The target is a lysozyme inhibitor LprI-like N-terminal domain-containing protein from an unclassified Variovorax.

Target sequence: MNTGRLAACLWLIAMSFCASAFAQPSAKSVETPSAQEVLSALSRRSQLSEEELSRLTADCAADQQSMYFCAYRDVVAAELTLDRVVAGKVRGRPACKGAIEARVERWKAARDRACAKRAARAWGGGSMEPTARSACLAEDTGRLVRQAQRLDSCPRK

Starting binder: SDDEREIREILEMLMGLMRMLAAALAAAADDDDDDDYFDRREDIDREIRVLRKLAAYLYKRLMRRIAKMQ

Structure prediction before any mutation:
């Protein structure tokens, strides 16, 4: 690749980032898990030490592996938040525990299928597919948190 | 070289991702109000957030590799 084409591509990419930087996020009041809580959960799920995971996630742009573990960390954080919201709904309506948990498990299954399909369609067999799948899971779990917050009565199974 | 190959691979991933981002931004600009619009817009917004995050990582990786070749 010659220097002129590389410079043009980098300029176009940089301009795209600038155009997107002005979006203002809308904050919702949901207690997020601490960094240590996320690291501990990530260690349990991945069966890697907290020390190794700290290194792998210290620089999400270091290499493809770092990108993957950072995306996986984001899934863990989102799922811990979801667990908290669900636990709160169950505490408020203990008789609905089974129905609430069954509904949430169906949401997670649908999320898993949708994110796997999207990542495969976009990246099929490439090194980005697992990372893209995890990034999709993290974002869609954020949607599930909002759905769980809106549960006002016993959902049907 | 190995460095040049890696730059090509990262650039191909990033260019594909930027095309997906441009398409998502265009879709967001064309949406109008209704119940399907609300659900569709949230899906588009989530996709934009995913693409932006991954693009930022890939861009940083690319710049580091280019700097190493100098």
């Amino acid at each position: 690749m010659n220097t002129g084409r590389l410079a043009a591509c980098l300029w176009l990419i940089a301009m795209s980032f600038c155009a997107s930087a002005f979006a203002q996020p809308s904050a919702k009041s949901v207690e997020t898990p601490s960094a240590q809580e996320v690291l501990s959960a990530l260690s349990r799920r991945s069966q890697l030490s907290e020390e190794e995971l700290s290194r792998l996630t210290a620089d999400c742009a270091a290499d493809q592996q770092s990108m993957y573990f950072c995306a996986y960390r984001d899934v863990v954080a989102a799922e811990l938040t979801l667990d908290r919201v669900v636990a709160g709904k169950v505490r408020g309506r203990p008789a609905c525990k089974g129905a609430i948990e069954a509904r949430v498990e169906r949401w997670k299954a649908a999320r898993d299928r949708a994110c796997a399909k999207r990542a495969a369609r976009a990246w099929g067999g490439g090194s980005m597919e697992p990372t893209a799948r995890s990034a999709c899971l993290a974002e869609d779990t954020g949607r599930l948190v909002r759905q769980a917050q809106r549960l006002d009565s016993c959902p049907r199974k | 070289s190995d460095d040049e190959r890696e730059i090509r691979e990262i650039l191909e991933m990033l260019m594909g991702l930027m095309r997906m981002l441009a398409a998502a931004l265009a879709a967001a600009a064309d949406d109008d109000d209704d119940d399907d619009y609300f659900d569709r817009r949230e899906d588009i917004d989530r996709e934009i957030r995913v693409l932006r995050k991954l693009a930022a990582y890939l861009y940083k990786r690319l710049m580091r590799r280019i700097a190493k070749m100098q």

All structures here are computer models, and the binding outcomes are predicted from them rather than measured.

## V50T and R64Y

Q: On the binder's second helix, V50 touches target A135 and E139, while R64 salt-bridges to target D59. What do V50T and R64Y do?

A: Predicted affinity decreases sharply. T50 keeps only A135, and Y64 has no steady partner. Losing the charge pair may hurt, as may a more polar side chain at 50.

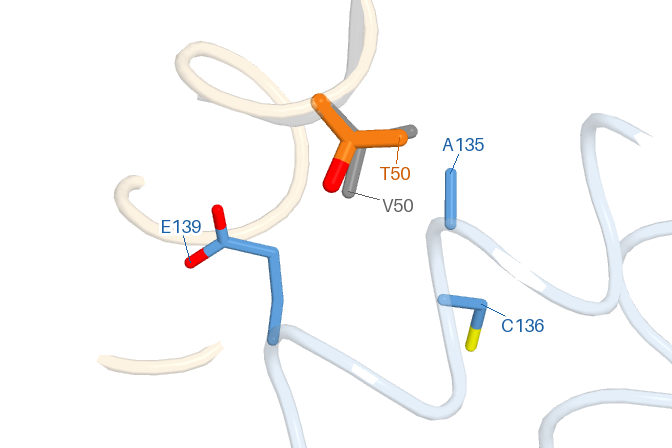
V50T beside target A135, C136 and E139, with the old side chain gray, the new one orange and the target's residues blue. Dashes in these pictures mark polar contacts in a single prediction; the description keeps to bonds found in a majority of the models.

## M13L and M15Q

Q: On the first helix, M13 meets target W123 and M128, and M15 meets target C9. How do M13L and M15Q fare?

A: The mutant ranks lower. L13 keeps both partners, but polar Q15 only grazes C9, perhaps weakening a hydrophobic contact.

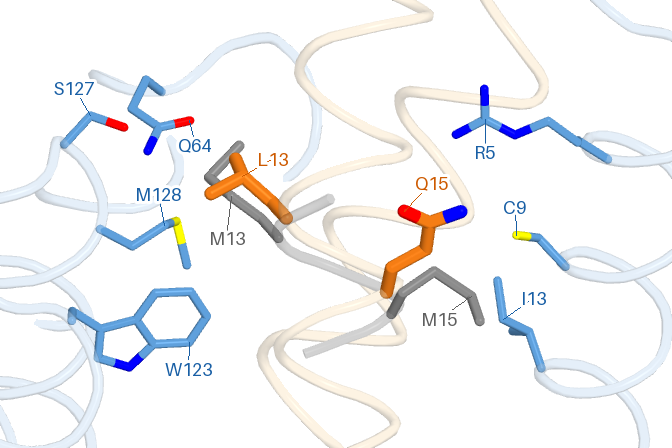
M13L and M15Q near target C9, W123 and M128.

## L17Y and R61H

Q: Binder L17 rests against target W123. Binder R61 lies along target A61, D63, Q64 and M67, hydrogen-bonding to Q64. What follows from L17Y and R61H?

A: Predicted affinity decreases. H61 keeps M67 and bonds to the target backbone instead. Y17 adds target M128 while binder M13 loses both partners, so the larger ring may crowd its neighbor.

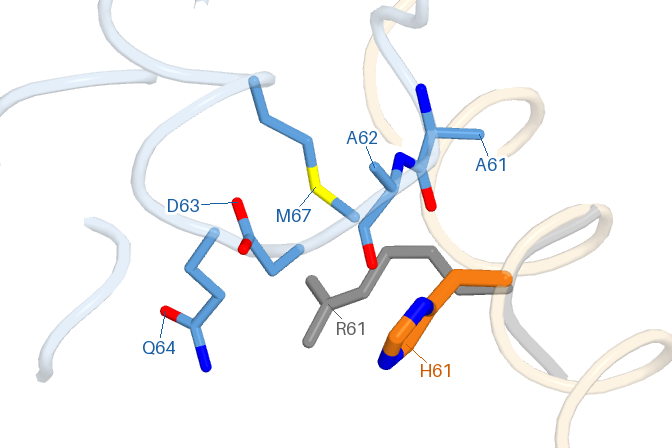
R61H beside target A61, A62, Q64 and M67.

## R46K and K53H

Q: Binder R46 and K53 form salt bridges with target D140 and D74, respectively. What about R46K with K53H?

A: This mutant ranks far lower, and the model cannot place it reliably. Histidine is mostly uncharged and lysine offers fewer hydrogen bonds than arginine, so either bridge could suffer.

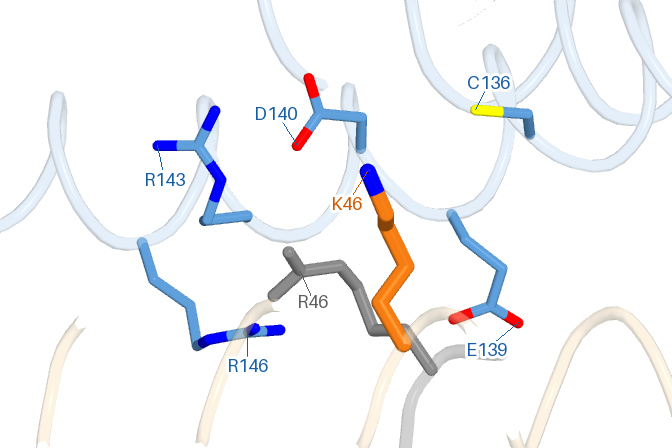
R46K near target E139, D140 and R143.

## L17A and Y57R

Q: Binder L17 touches target W123, and binder Y57 touches target C60 and M67. Where do L17A and Y57R lead?

A: Predicted affinity increases, and this mutant becomes the baseline. Both positions keep their partners, although R57 sits near the like-charged target R73. Binder M20 gains target A122, and binder E47 gains target R118. A smaller residue at 17 may let the helices settle differently, but neither edit is tested alone.

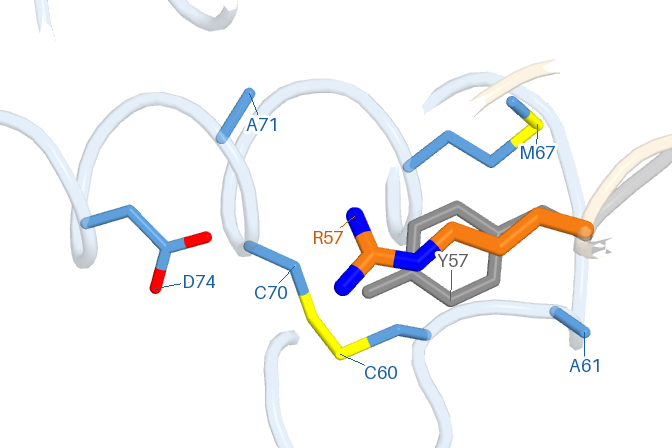
Y57R near target C60, M67 and D74.

## L58M and K60M

Q: Binder L58 contacts target M67 and M128, and binder K60 contacts target A61. How do L58M and K60M compare with the new baseline?

A: The pair is inferior by the score. Both keep their contacts, and M58 adds target W123. Contacts alone do not explain the decline.

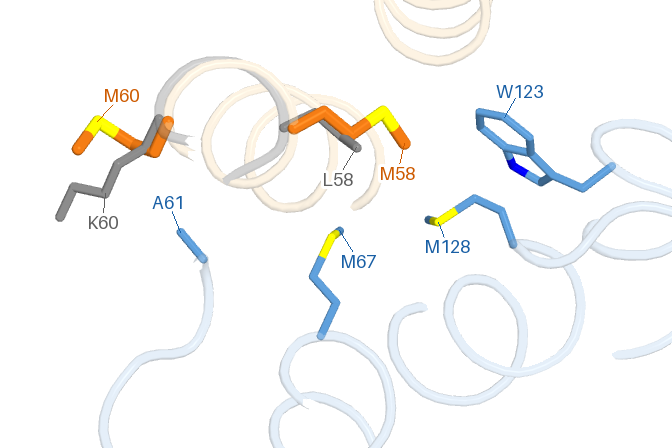
L58M and K60M with target A61, M67, W123 and M128.

## R46Y and R52L

Q: Binder R46 now meets target C136 and E139 and bridges to D140, while binder R52 has no steady partner. What happens with R46Y and R52L?

A: The ranking hardly moves, so the baseline stays. Y46 touches target E139 and R143 and hydrogen-bonds to R146, while L52 remains free. A new bridge from binder D43 to target R143 may help offset the lost one.

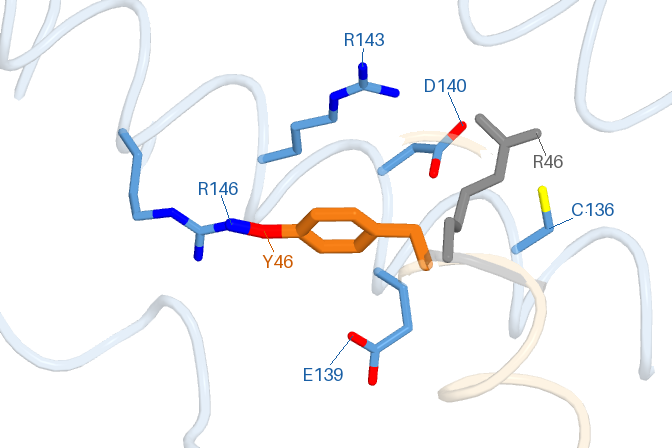
R46Y among target E139, D140, R143 and R146.

## E42N and L62K

Q: Binder E42 grazes target R143, and binder L62 makes no lasting target contact. Do E42N and L62K matter?

A: Predicted affinity decreases steeply, with no trustworthy placement. Both edits add net positive charge, and lysine may be unwelcome near the target's leucines.

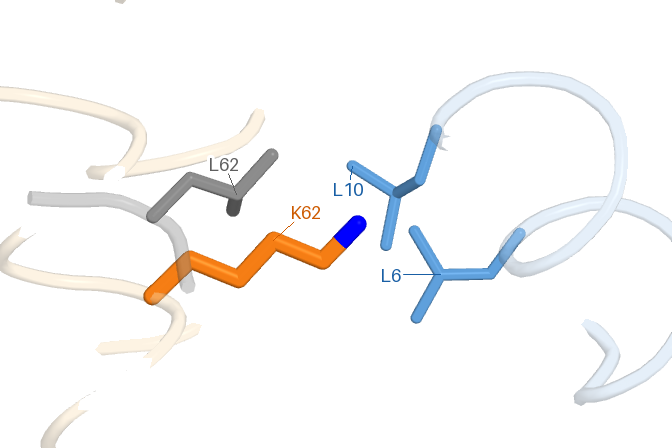
L62K laid onto the earlier design's pose, near target L6 and L10.

## R46K and R64Q

Q: Binder R46 pairs with target D140, and binder R64 with target D59. What do R46K and R64Q bring?

A: The mutant is far inferior by the score, and its binding position is uncertain. Glutamine cannot form the D59 salt bridge, though R46K could also be responsible.

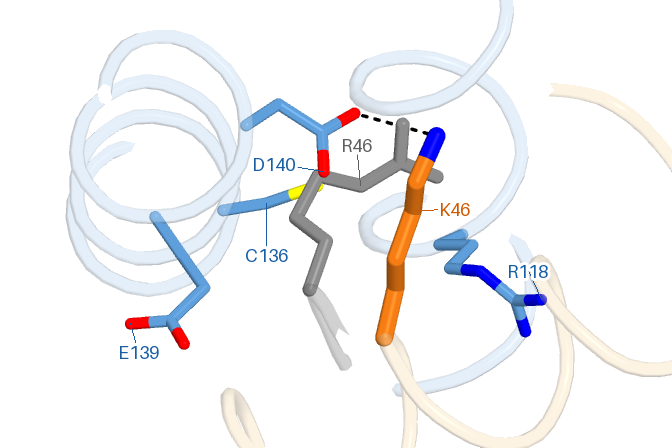
R46K near target C136, E139 and D140.

## A56D and R61E

Q: Binder A56 has no steady partner, while binder R61 lies against target D63 and its neighbors. How about A56D and R61E?

A: The mutant ranks much lower and has no reliable docked arrangement. Glutamate at 61 may be repelled by D63, and aspartate at 56 may destabilize the helix.

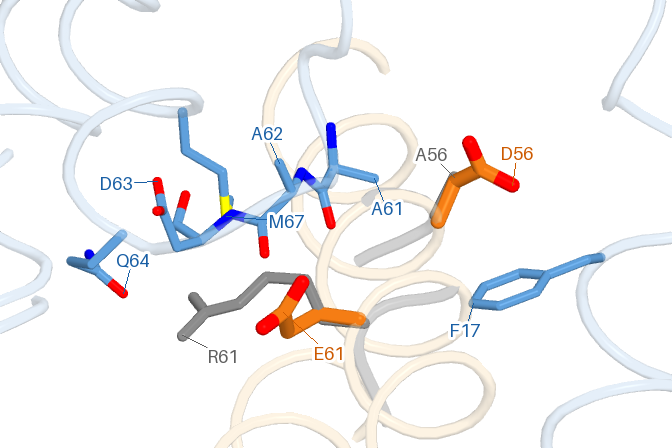
R61E and A56D laid onto the earlier design's pose, near target F17, D63 and M67.

## L54K and M63W

Q: Binder L54 sits against target M128 and A132, and binder M63 now lacks a steady contact. What comes of L54K and M63W?

A: There is a large decrease in predicted affinity, and the modeled complex is unreliable. Burying a charge against that nonpolar patch is a plausible cause.

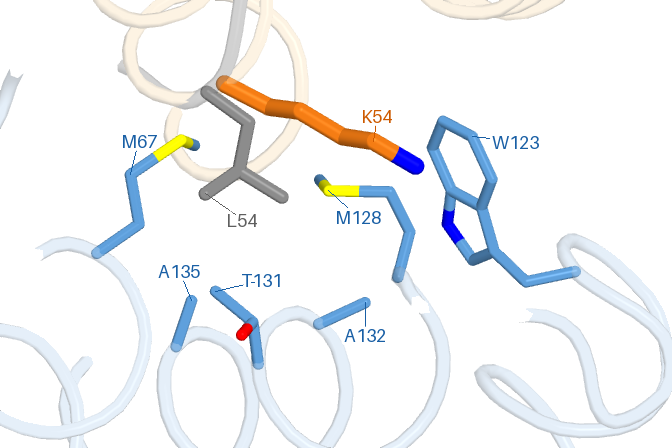
L54K laid onto the earlier design's pose, near target M128 and A132.

## K60W and L62I

Q: Binder K60 touches target A61, while binder L62 has no regular partner. What changes with K60W and L62I?

A: Predicted affinity is about the same, and neither edit is kept. W60 only brushes A61, and I62 reaches target L10. Position 62 seems to tolerate another hydrophobic side chain.

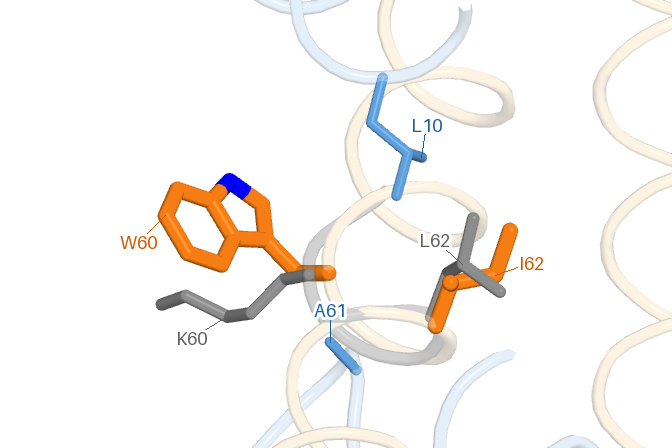
K60W and L62I with target L10 and A61.

## R61K and I66T

Q: Binder R61 hydrogen-bonds to target Q64, and binder I66 now has no steady contact. How does R61K with I66T rank?

A: It ranks far lower, without a dependable placement. Lysine may fit poorly at 61, or threonine may weaken the helix end; the cause is unresolved.

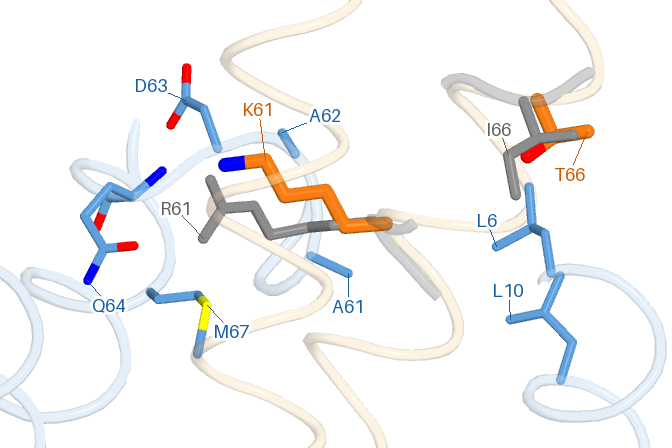
R61K and I66T laid onto the earlier design's pose, near target L6, L10, Q64 and M67.

## E47Y and L58M

Q: Binder E47 salt-bridges to target R118, and binder L58 meets target M67 and M128. What do E47Y and L58M yield?

A: Predicted affinity decreases greatly. Y47 touches R118 without the bridge. M58 again adds target W123, while binder M20 loses it. Both L58M mutants rank lower, hinting that leucine fits better.

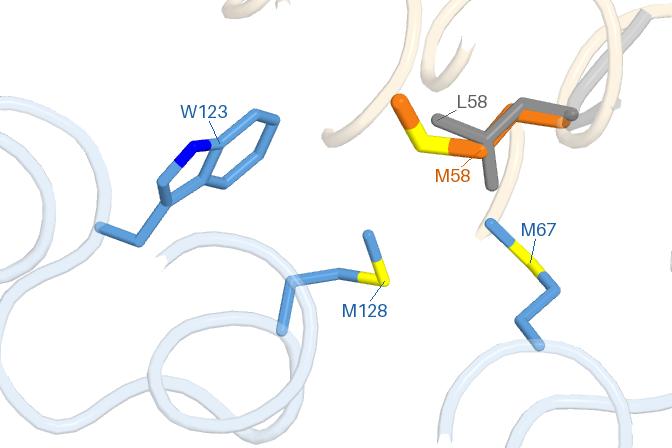
L58M among target M67, W123 and M128.

## E47A and R57Y

Q: Binder E47 pairs with target R118, and binder R57 touches target C60 and M67. What if E47A accompanies the reversal R57Y?

A: The mutant ranks about level with the baseline, which stays. A47 loses contact, Y57 adds target A61, and binder E42 bridges to target R146. Neither the R118 bridge nor arginine at 57 appears essential.

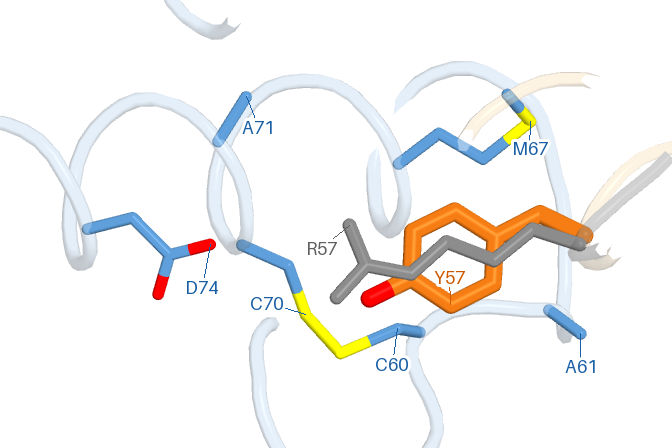
R57Y near target C60, A61 and M67.

## R49N and Y59E

Q: Binder R49 bridges to target E139 near the like-charged R146, and binder Y59 now has no steady partner. What is the effect of R49N and Y59E?

A: Predicted affinity is essentially unchanged, and the baseline stands. E59 stays free, and N49 hydrogen-bonds to E139, perhaps an adequate substitute that also avoids repulsion.

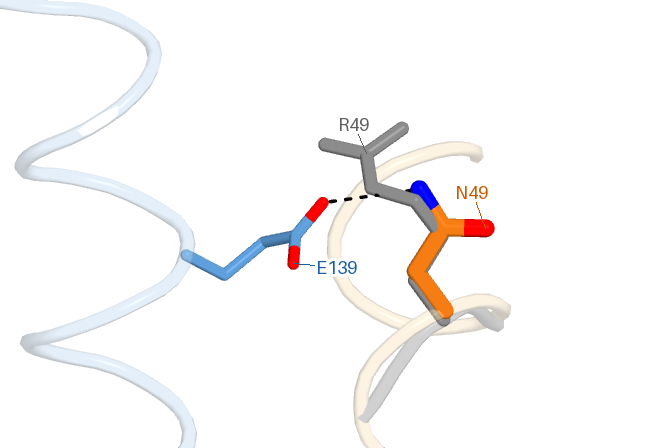
R49N beside target E139.

## L54Q and L62K

Q: Binder L54 contacts target M128 and A132, while binder L62 has no lasting contact. How do L54Q and L62K fare?

A: The mutant is much inferior by the score and cannot be positioned with confidence. Even an uncharged polar residue may suit 54 poorly, but L62K also appears in an earlier steep decline.

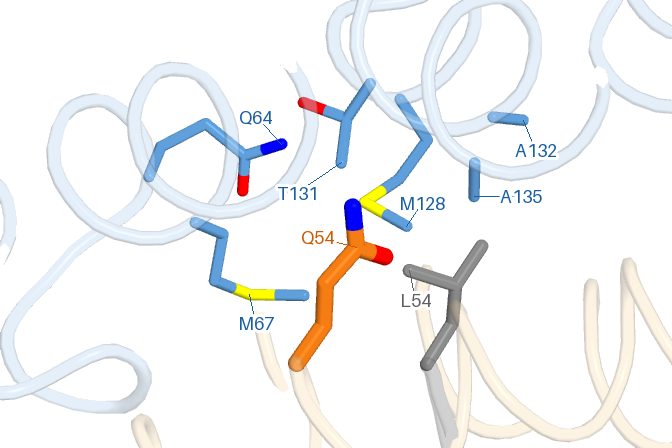
L54Q laid onto the earlier design's pose, near target M128 and A132.

## M13Y and R61N

Q: Binder M13 touches target M128, and binder R61 spans target A61, D63, Q64 and M67. Where do M13Y and R61N rank?

A: They roughly tie with the baseline and are not kept. Y13 adds target W123, G126 and a hydrogen bond to the S127 backbone. N61 keeps M67 and bonds to the backbone of target A61 and A62. These gains may balance the lost Q64 bond.

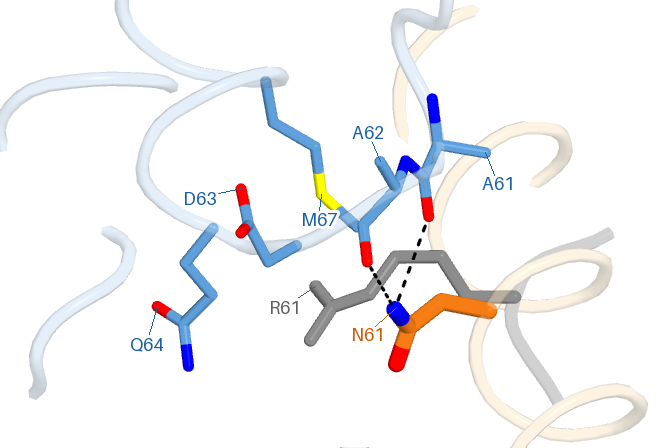
R61N beside target A61, A62, Q64 and M67.

## M20L and R61M

Q: Binder M20 rests on target A122 and W123, and binder R61 bonds to target Q64 beside M67. What do M20L and R61M do?

A: The mutant ranks higher and becomes the baseline. L20 keeps both partners. M61 gives up Q64, which binder M13 now touches, but retains target A61, D63 and M67. Nonpolar contact may suffice at 61, though the credit could belong to either edit.

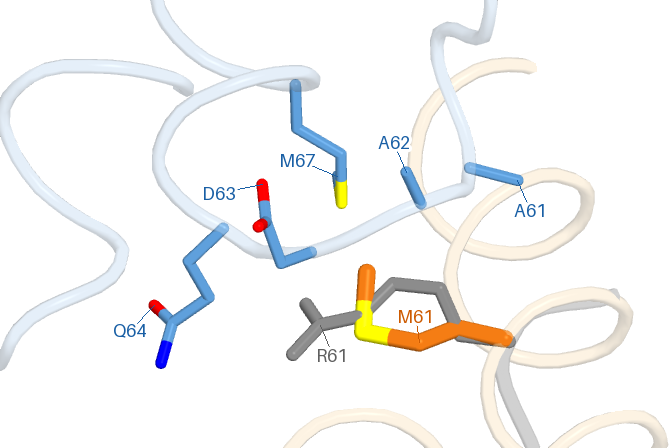
R61M beside target A61, D63 and M67.

## What the predictions favor

The best design carries L17A, M20L, Y57R and R61M, and ranks above the start with a confidently modeled interface.

Final binder: SDDEREIREILEMLMGAMRLLAAALAAAADDDDDDDYFDRREDIDREIRVLRKLAARLYKMLMRRIAKMQ

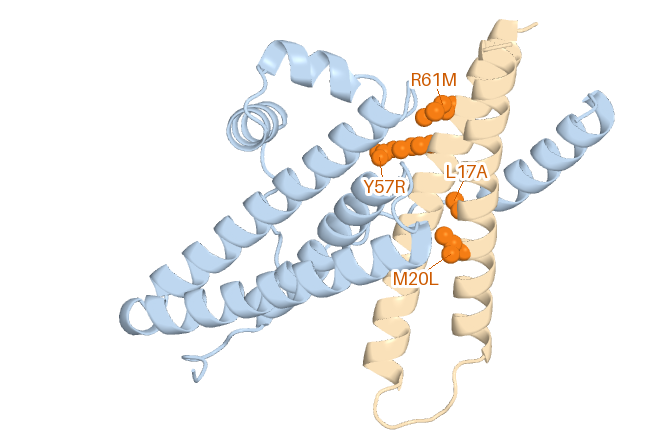
The whole final complex, with the target pale blue, the binder pale orange and the side chains that differ from the start as orange spheres.

Because every edit comes paired with another, these preferences are inferences. The predictions favor a nonpolar center: binder A17 and L20 against target W123, V50 against target A135, and L54 and L58 around target M128. Binder 61, beside target M67, does best with methionine and tolerates asparagine, while 57 accepts arginine or tyrosine.

Around this center, they favor keeping binder R64 with target D59, K53 with target D74, and R46 with target D140, although tyrosine is tolerated at 46. The salt bridges from binder 47 and 49 appear replaceable.

The binder changes to avoid are those found in lower-ranking mutants, especially polar residues at 50 or 54, lysine at 46, 61 or 62, glutamate at 61, tyrosine at 17 or 47, methionine at 58, and loss of arginine at 64.